Researcher: The target is a DUF2958 domain-containing protein from Alicyclobacillus, possibly just one domain of it: MELWTQEIAAQTPALYATEDVNLANKQITAKFFALGSGLTWYVAEAETQADGDVLFFGYVDHGGDAFLSEWGYFTLNELTALQWWGIPRVERDLHFHAKPFYQIAHR

The starting design is a 74-residue minibinder: QDELDEAIDEAADNLEAAEEAFDRGEIDKKELRDALRVNYLAYRLASRRATSTDAEVRRRRFLAIHRRILRRLR

Here is the predicted structure of the unmutated complex.
Amino acid sequence: MELWTQEIAAQTPALYATEDVNLANKQITAKFFALGSGLTWYVAEAETQADGDVLFFGYVDHGGDAFLSEWGYFTLNELTALQWWGIPRVERDLHFHAKPFYQIAHR
Amino acid sequence: QDELDEAIDEAADNLEAAEEAFDRGEIDKKELRDALRVNYLAYRLASRRATSTDAEVRRRRFLAIHRRILRRLR
Repeated sequence: MELWTQEIAAQTPALYATEDVNLANKQITAKFFALGSGLTWYVAEAETQADGDVLFFGYVDHGGDAFLSEWGYFTLNELTALQWWGIPRVERDLHFHAKPFYQIAHR
Repeated sequence: QDELDEAIDEAADNLEAAEEAFDRGEIDKKELRDALRVNYLAYRLASRRATSTDAEVRRRRFLAIHRRILRRLR
């Protein structure tokens, strides 16, 4: 499964581009999740790096744990490297439509 | 596991130092954001591998500091 497509990239602001938008109001353009782990990644900003990796800013949900779940940074290579027995664990939610963060999490 | 726990603490220490430098005017907002990004990534690499009870305490410390700084920037 392709996690980061040209369509989603075109909808996603560059890193720091939404700095003046409160976290709750940031538009989330993609949702990734790891099967069986409870981990979910919500993307608000993205930037392709010189080496071809993609740096994301967004919210990492640790199974609903309010203390461990937080906004931060993660990379496309980090997500694609997450495997169990050689099987990629991270998938993109194909039913997800872009929406403000407050409609996703009540934190 | 000690090395992973120490890496989490080091990331937290770096964020505290960066916030203090920002408060003193020694670094600007962009530099604080860069410190937040770099140390959050270091935190994630160590944290996902750390399994000790001591790691849990260190995760909570790091996230509290990170959360405080993030809220100042946003």

How does it sit on the target?

Modeller: The structures and binding outcomes here are all computed rather than measured. On binder helix 2, R33 pairs with target E19, R37 hydrogen-bonds to target Y16, Y40 and L41 rest on target Y73, and R44 pairs with target E78. Helix 3 runs along target F67 to W71, and the binder's terminal R74 forms a salt bridge with target E45.

Researcher: Does R60Y, in binder helix 3, compromise recognition of the target?

Modeller: Yes, predicted recognition suffers. R60 lies against target F67. Tyrosine might seem a natural partner for that ring, but the variant cannot be placed reliably, so the cause is unclear.

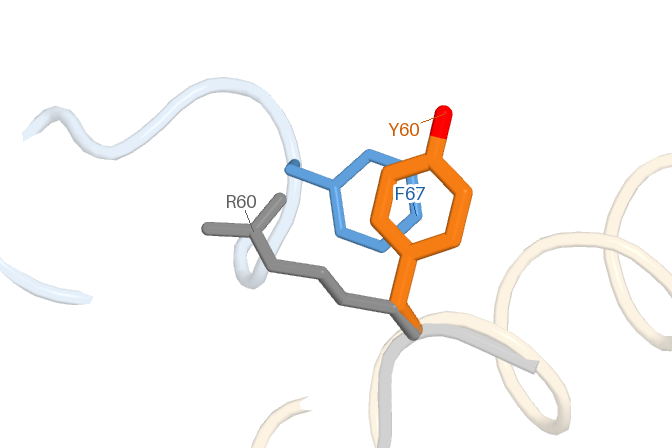
R60Y laid onto the earlier pose beside target F67, with the old side chain gray, the new one orange and target residues blue. Dashes in these pictures mark polar contacts in a single prediction; the description keeps to bonds found in a majority of the models.

Researcher: If we swap in R37W on helix 2, does the binder hold on any differently?

Modeller: Yes, it is predicted to lose some hold. Besides bonding to target Y16, R37 leans on target L55 and Y73. A rigid indole may fit poorly where a flexible arginine did, though there is no dependable pose to confirm that.

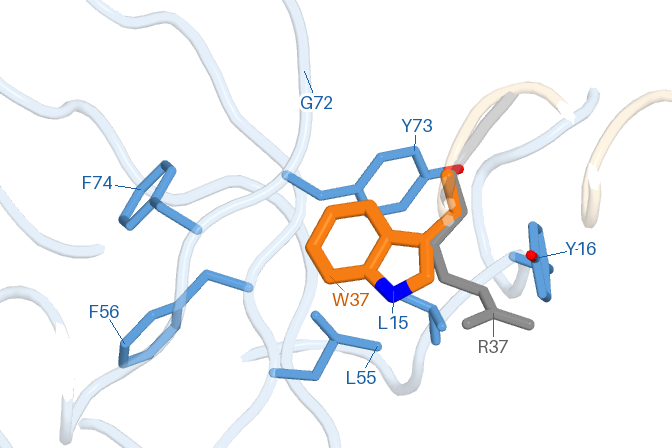
R37W overlaid on the earlier pose, among target Y16, L55 and Y73.

Researcher: True or false: D34L, also on helix 2, would favor binding.

Modeller: False; it is expected to disfavor binding. D34 only grazes target Y16, and the leucine variant's placement is uncertain, so the contacts don't explain the loss.

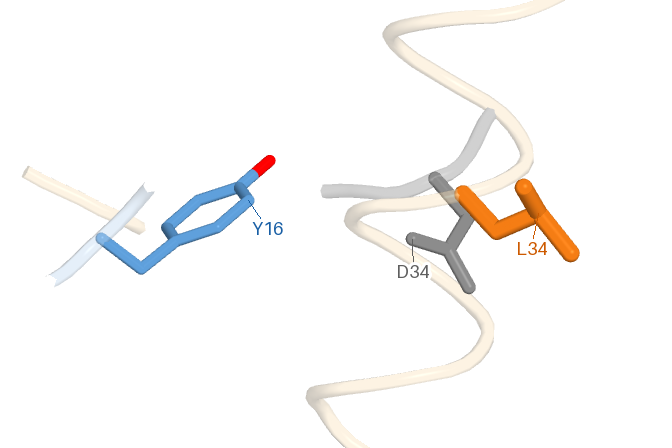
D34L beside target Y16.

Researcher: Where does R67M, on helix 3, land relative to the baseline, our best design so far?

Modeller: Below it in predicted binding. R67 forms a salt bridge with target E70 and hydrogen-bonds to the backbone of target F67 and S69. Methionine keeps much of the length but lacks the charge and the donors, which may be why no convincing pose emerges.

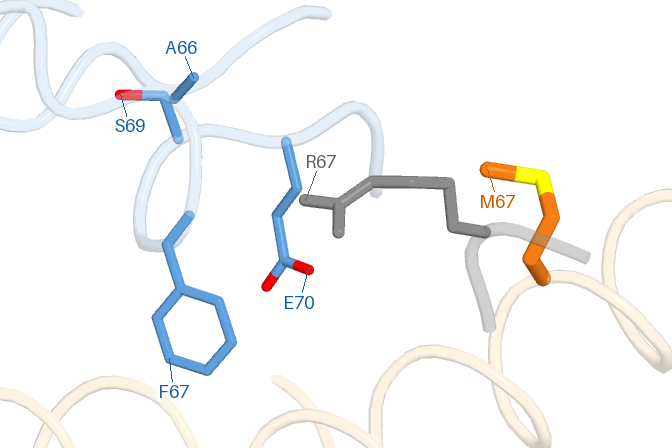
R67M near target F67, S69 and E70.

Researcher: Does R67A compromise recognition?

Modeller: Yes, modelled recognition weakens, again without a reliable pose. Both a long and a short nonpolar replacement fall behind, suggesting that arginine's polar bonds to the target matter here. The starting design remains the baseline.

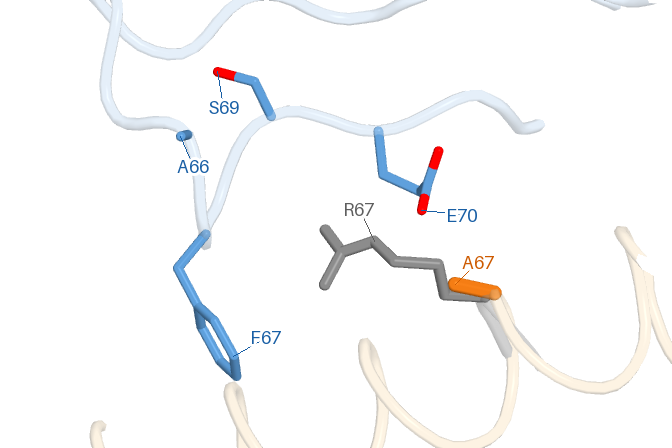
R67A laid onto the earlier pose, with target F67, S69 and E70.

Researcher: With L73V, at the end of binder helix 3, is the hold any different?

Modeller: Yes, it is predicted to hold on better, and this becomes the baseline. Leucine and valine both merely brush target E19. Next door, however, binder R74 trades its contact with target L23 for one with target Y16. The smaller residue may help by letting its neighbor settle differently, even though binder R71 now approaches the like-charged target R107.

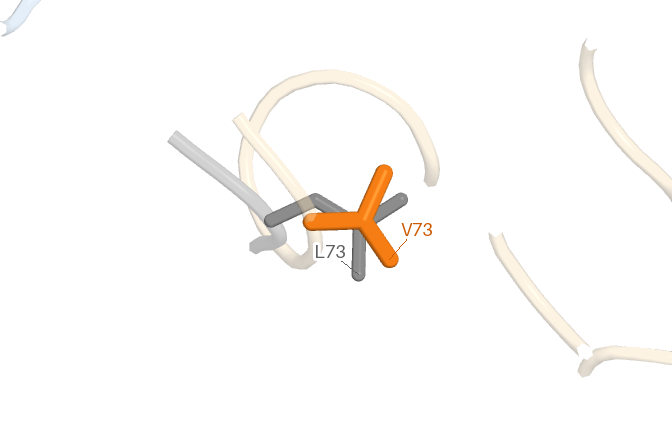
L73V, with no target residue close enough to be drawn.

Researcher: True or false: K29R/L36D, both on helix 2, would favor binding.

Modeller: True, by prediction, and both are carried forward. K29 hardly reached target E19, whereas R29 forms a salt bridge with it. L36 had no lasting target contact, and D36 just skims target Y73. Binder L63 also gains contact with target E70, while binder R71 leaves target L23, E70 and R107. The new salt bridge is a plausible contributor, but this step cannot separate the two changes.

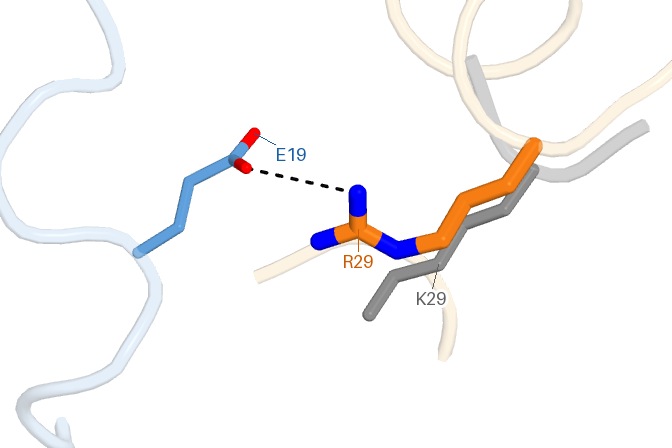
K29R beside target E19.

Researcher: Where does R37Y/L70Y land against that baseline?

Modeller: Far below it in the predictions. Binder R37 was bonded to target Y16 and resting on target Y73, while L70 on helix 3 lay against target W71. Adding rings to both helices may crowd the interface, but the variant has no trustworthy pose, and neither change can be blamed alone.

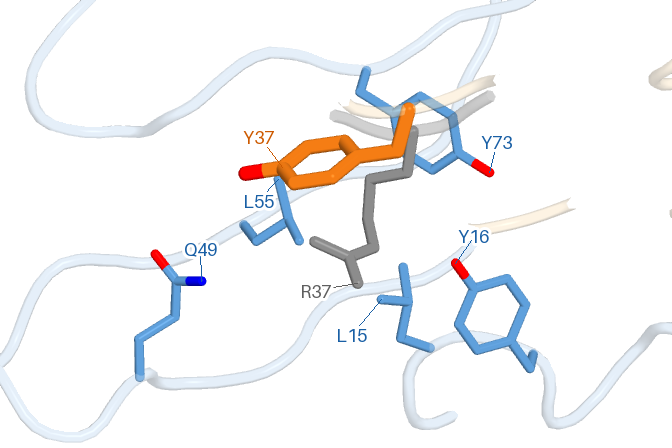
R37Y among target Y16, L55 and Y73.

Researcher: Does R33K, on helix 2, compromise recognition?

Modeller: Yes, computed recognition declines. Lysine keeps both the packing against target Y16 and the salt bridge to target E19, so the contacts offer no explanation. Arginine's flat, broad tip may simply suit an aromatic ring and a carboxylate better.

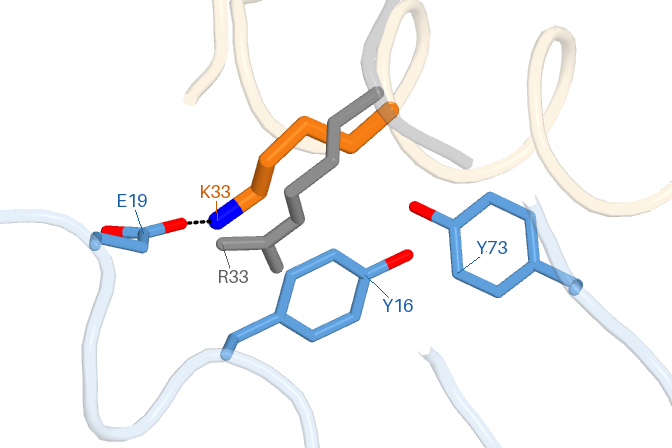
R33K with target Y16, E19 and Y73.

Researcher: If we put R74L at the binder's tail, does it hold on differently?

Modeller: Yes, its predicted hold is much weaker. R74 touches target Y16 and F57, pairs with target E45 and hydrogen-bonds to target Y73. Leucine lies against target L23, K26 and F57, removing the like-charge encounter with K26 but giving up those polar bonds. Binder R33 switches from target E19 to target E45 and Y73, and binder D34 meets target Y16, apparently without making up the loss.

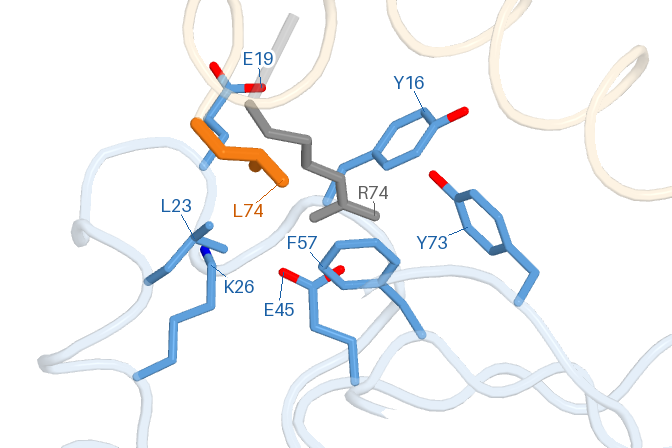
R74L among target Y16, L23, K26, E45, F57 and Y73.

Researcher: True or false: L41F, on helix 2, would favor binding.

Modeller: False; modelled binding is poorer. Phenylalanine keeps leucine's contacts with target L55 and Y73 and adds target F74 and T75, while binder R44 gains a hydrogen bond to the backbone of target Y73. The added contacts don't account for a decline, though the ring might be an awkward fit.

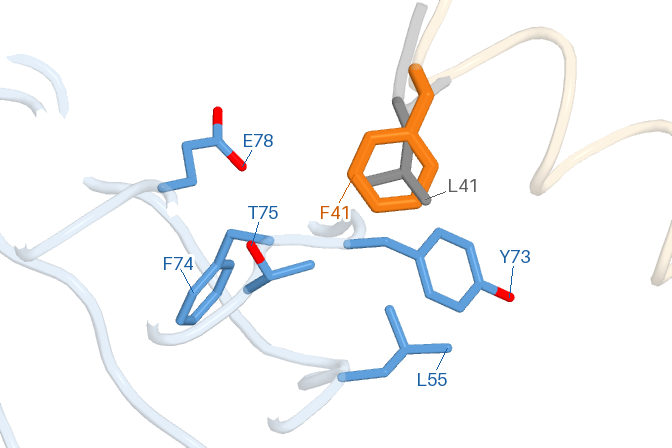
L41F near target L55, Y73, F74 and T75.

Researcher: Where does R37I/R44K, both on helix 2, land relative to the baseline?

Modeller: Below it, as computed. I37 still rests on target Y73 but cannot make arginine's hydrogen bond to target Y16. K44 preserves the salt bridge with target E78 and adds a bond to the backbone of target Y73, while binder L41 parts from target L55. Either change could be responsible.

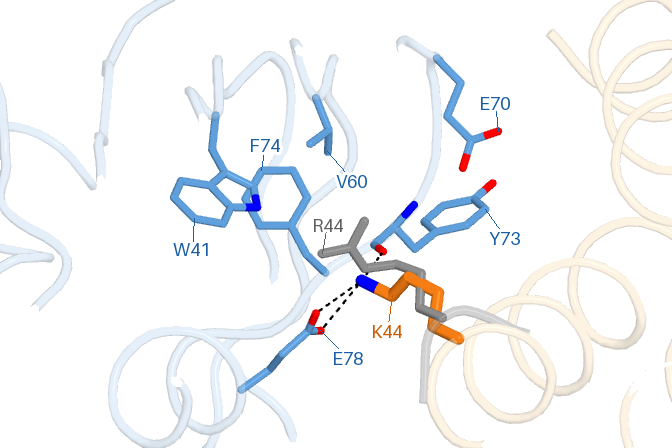
R44K with target Y73, F74 and E78.

Researcher: Does R37I alone compromise recognition?

Modeller: Yes, it lowers predicted recognition by itself. Isoleucine sits against target L55 and Y73, and binder L41 and R48 pick up target T75 and L82, respectively. The extra packing seems not to repay the lost charge and hydrogen bond to target Y16. R37I could therefore explain the previous step, although R44K's own effect is unknown.

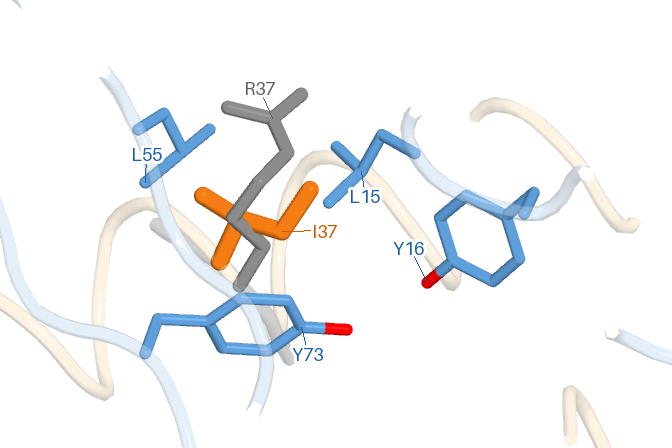
R37I among target Y16, L55 and Y73.

Researcher: If V73L puts the binder's original leucine back, does the hold differ?

Modeller: Yes, it is expected to loosen greatly. Either residue still only skims target E19, but binder R74 moves from target Y16 back to target L23. This mirrors the earlier step and supports the idea that valine acts through the placement of the tail. V73 stays.

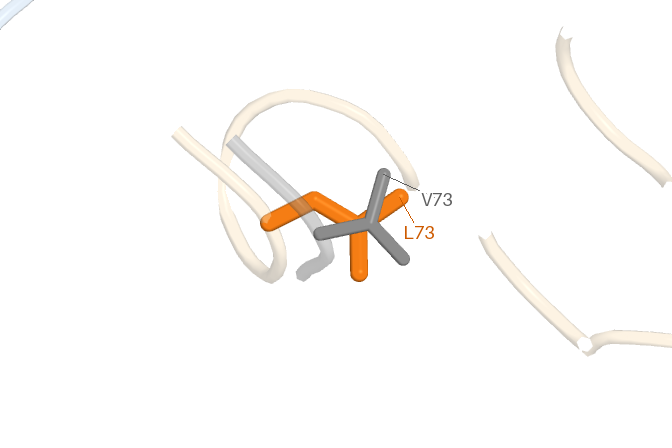
V73L, with no target residue near enough to show.

Researcher: True or false: R29P, early in helix 2, would favor binding.

Modeller: False; it is predicted to disfavor binding. The salt bridge to target E19 disappears, and proline finds no consistent partner. Proline also constrains the backbone, so the missing bridge may not be the whole cause.

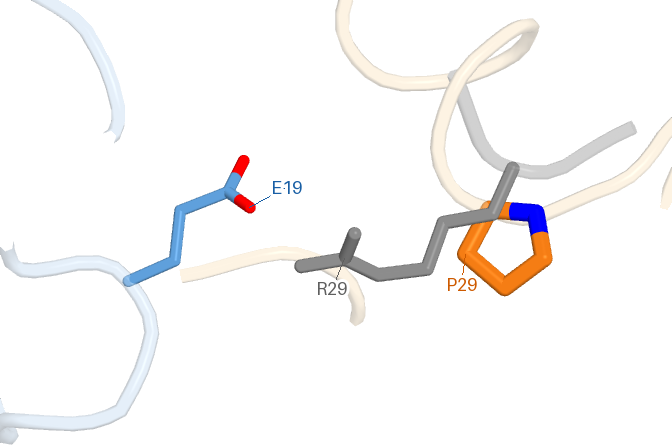
R29P beside target E19.

Researcher: Where does Y40D, in the middle of helix 2, land?

Modeller: Far above the baseline in predicted binding, and it is carried forward. Y40 lay across target E70, G72 and Y73 and hydrogen-bonded to E70. Aspartate makes no lasting target contact, and the binder shifts its pose. Binder R33 now hydrogen-bonds to target Y16 instead of lying against it, and rests on target Y73, while binder R37 reaches target F74. Binder R29 and R33 both give up their salt bridges to target E19. The bulky ring may have been keeping the binder from a better seat, though the new charge could also contribute.

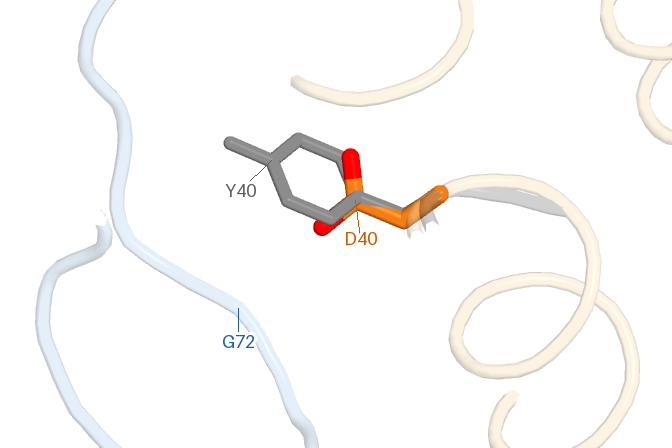
Y40D near target G72, with the old binder laid onto the new pose.

Researcher: On this baseline, does R37I compromise recognition?

Modeller: Yes, modelled recognition drops. R37 now stretches along target Y73, F74 and T75 and forms a salt bridge with target E78. Isoleucine instead contacts target Y16, L55 and Y73, and the pose shifts again: binder R29 and R33 return to target E19, and binder L41 leaves target E78. That resembles the older arrangement, suggesting that R37 helps secure the newer one.

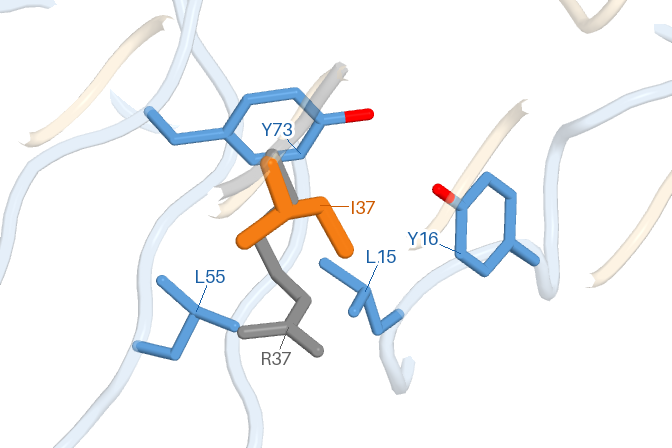
R37I near target Y16, L55 and Y73, with the old binder laid onto the new pose.

Researcher: If we swap in R33W, does the binder hold on any differently?

Modeller: Yes, its computed hold falls sharply. Tryptophan keeps the contact with target Y73 and adds target L55, but the hydrogen bond to target Y16 is gone. Binder L70 and R74 also stop packing against target Y73, and binder L45 leaves target L82, so the large ring seems to disturb the seating of both helices.

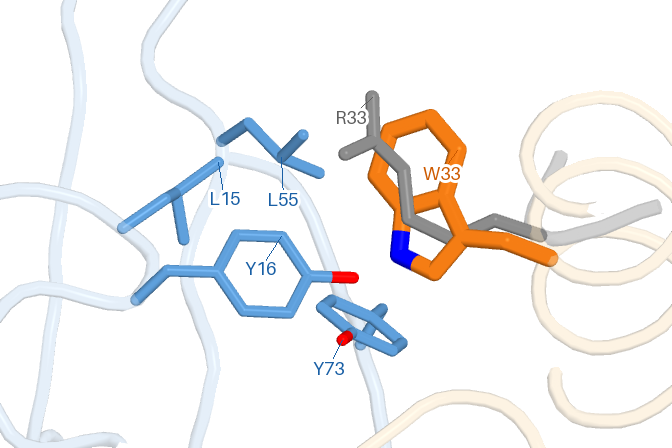
R33W among target Y16, L55 and Y73.

Researcher: True or false: R72Q, on helix 3, would favor binding.

Modeller: False; it is predicted to disfavor binding strongly. R72 has no persistent target contact, and the variant cannot be placed with confidence, so the interface gives no explanation. A role in the binder's own fold or charge balance is possible.

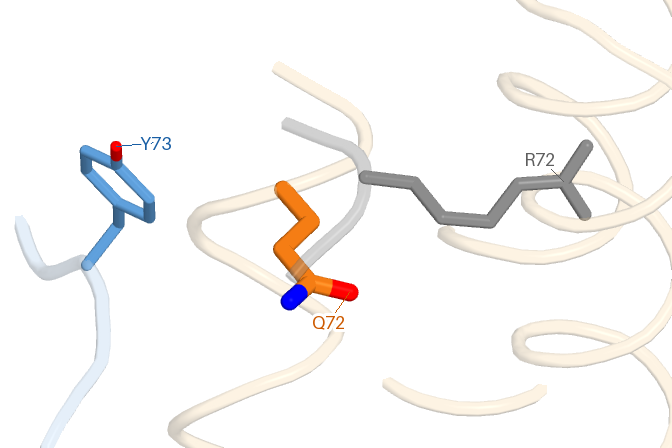
R72Q laid onto the earlier pose, with target Y73.

Researcher: Which design comes out best overall?

Modeller: The one carrying K29R/L36D/Y40D/L73V, whose predicted binding is far better than the start's and whose interface is modelled with confidence: QDELDEAIDEAADNLEAAEEAFDRGEIDRKELRDADRVNDLAYRLASRRATSTDAEVRRRRFLAIHRRILRRVR

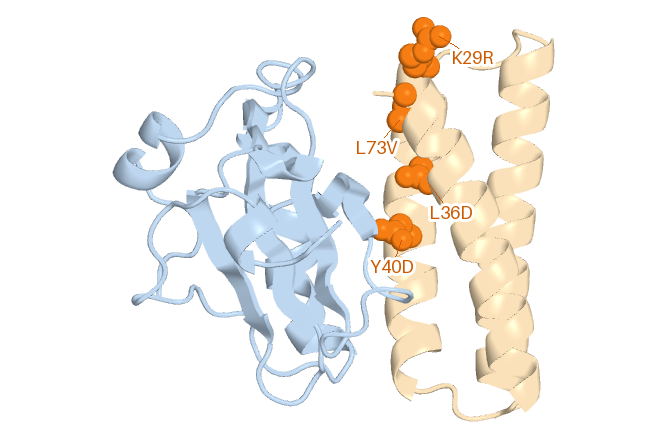
The whole final complex, with the target pale blue, the binder pale orange and side chains that differ from the start as orange spheres.

Researcher: What does this target want from a binder?

Modeller: The predictions favor arginines that can lie along the target's surface and end in a polar bond. Binder R33 bonds to target Y16, R37 to target E78, R67 to target E70 and the nearby backbone, and R74 to target E45 and Y73. Every replacement tried at those positions fares worse, even lysine at 33. Binder R60, on target F67, is worth keeping, as is binder R72, for unclear reasons.

Leucines supply much of the remaining packing: binder L41 against target E78, L45 against target L82 and I87, L63 against target L68, and L70 against target W71 and Y73. Of these, only L41 is changed on its own, and leucine is preferred to phenylalanine in the earlier pose.

The predictions also favor aspartate over tyrosine at binder position 40 and valine over leucine at 73, smaller side chains that seem to help by letting other residues settle. K29R/L36D helps as a pair, though R29's salt bridge is absent from the final pose. What they argue against is exchanging the interface arginines for aromatic or aliphatic side chains, even when the exchange adds packing.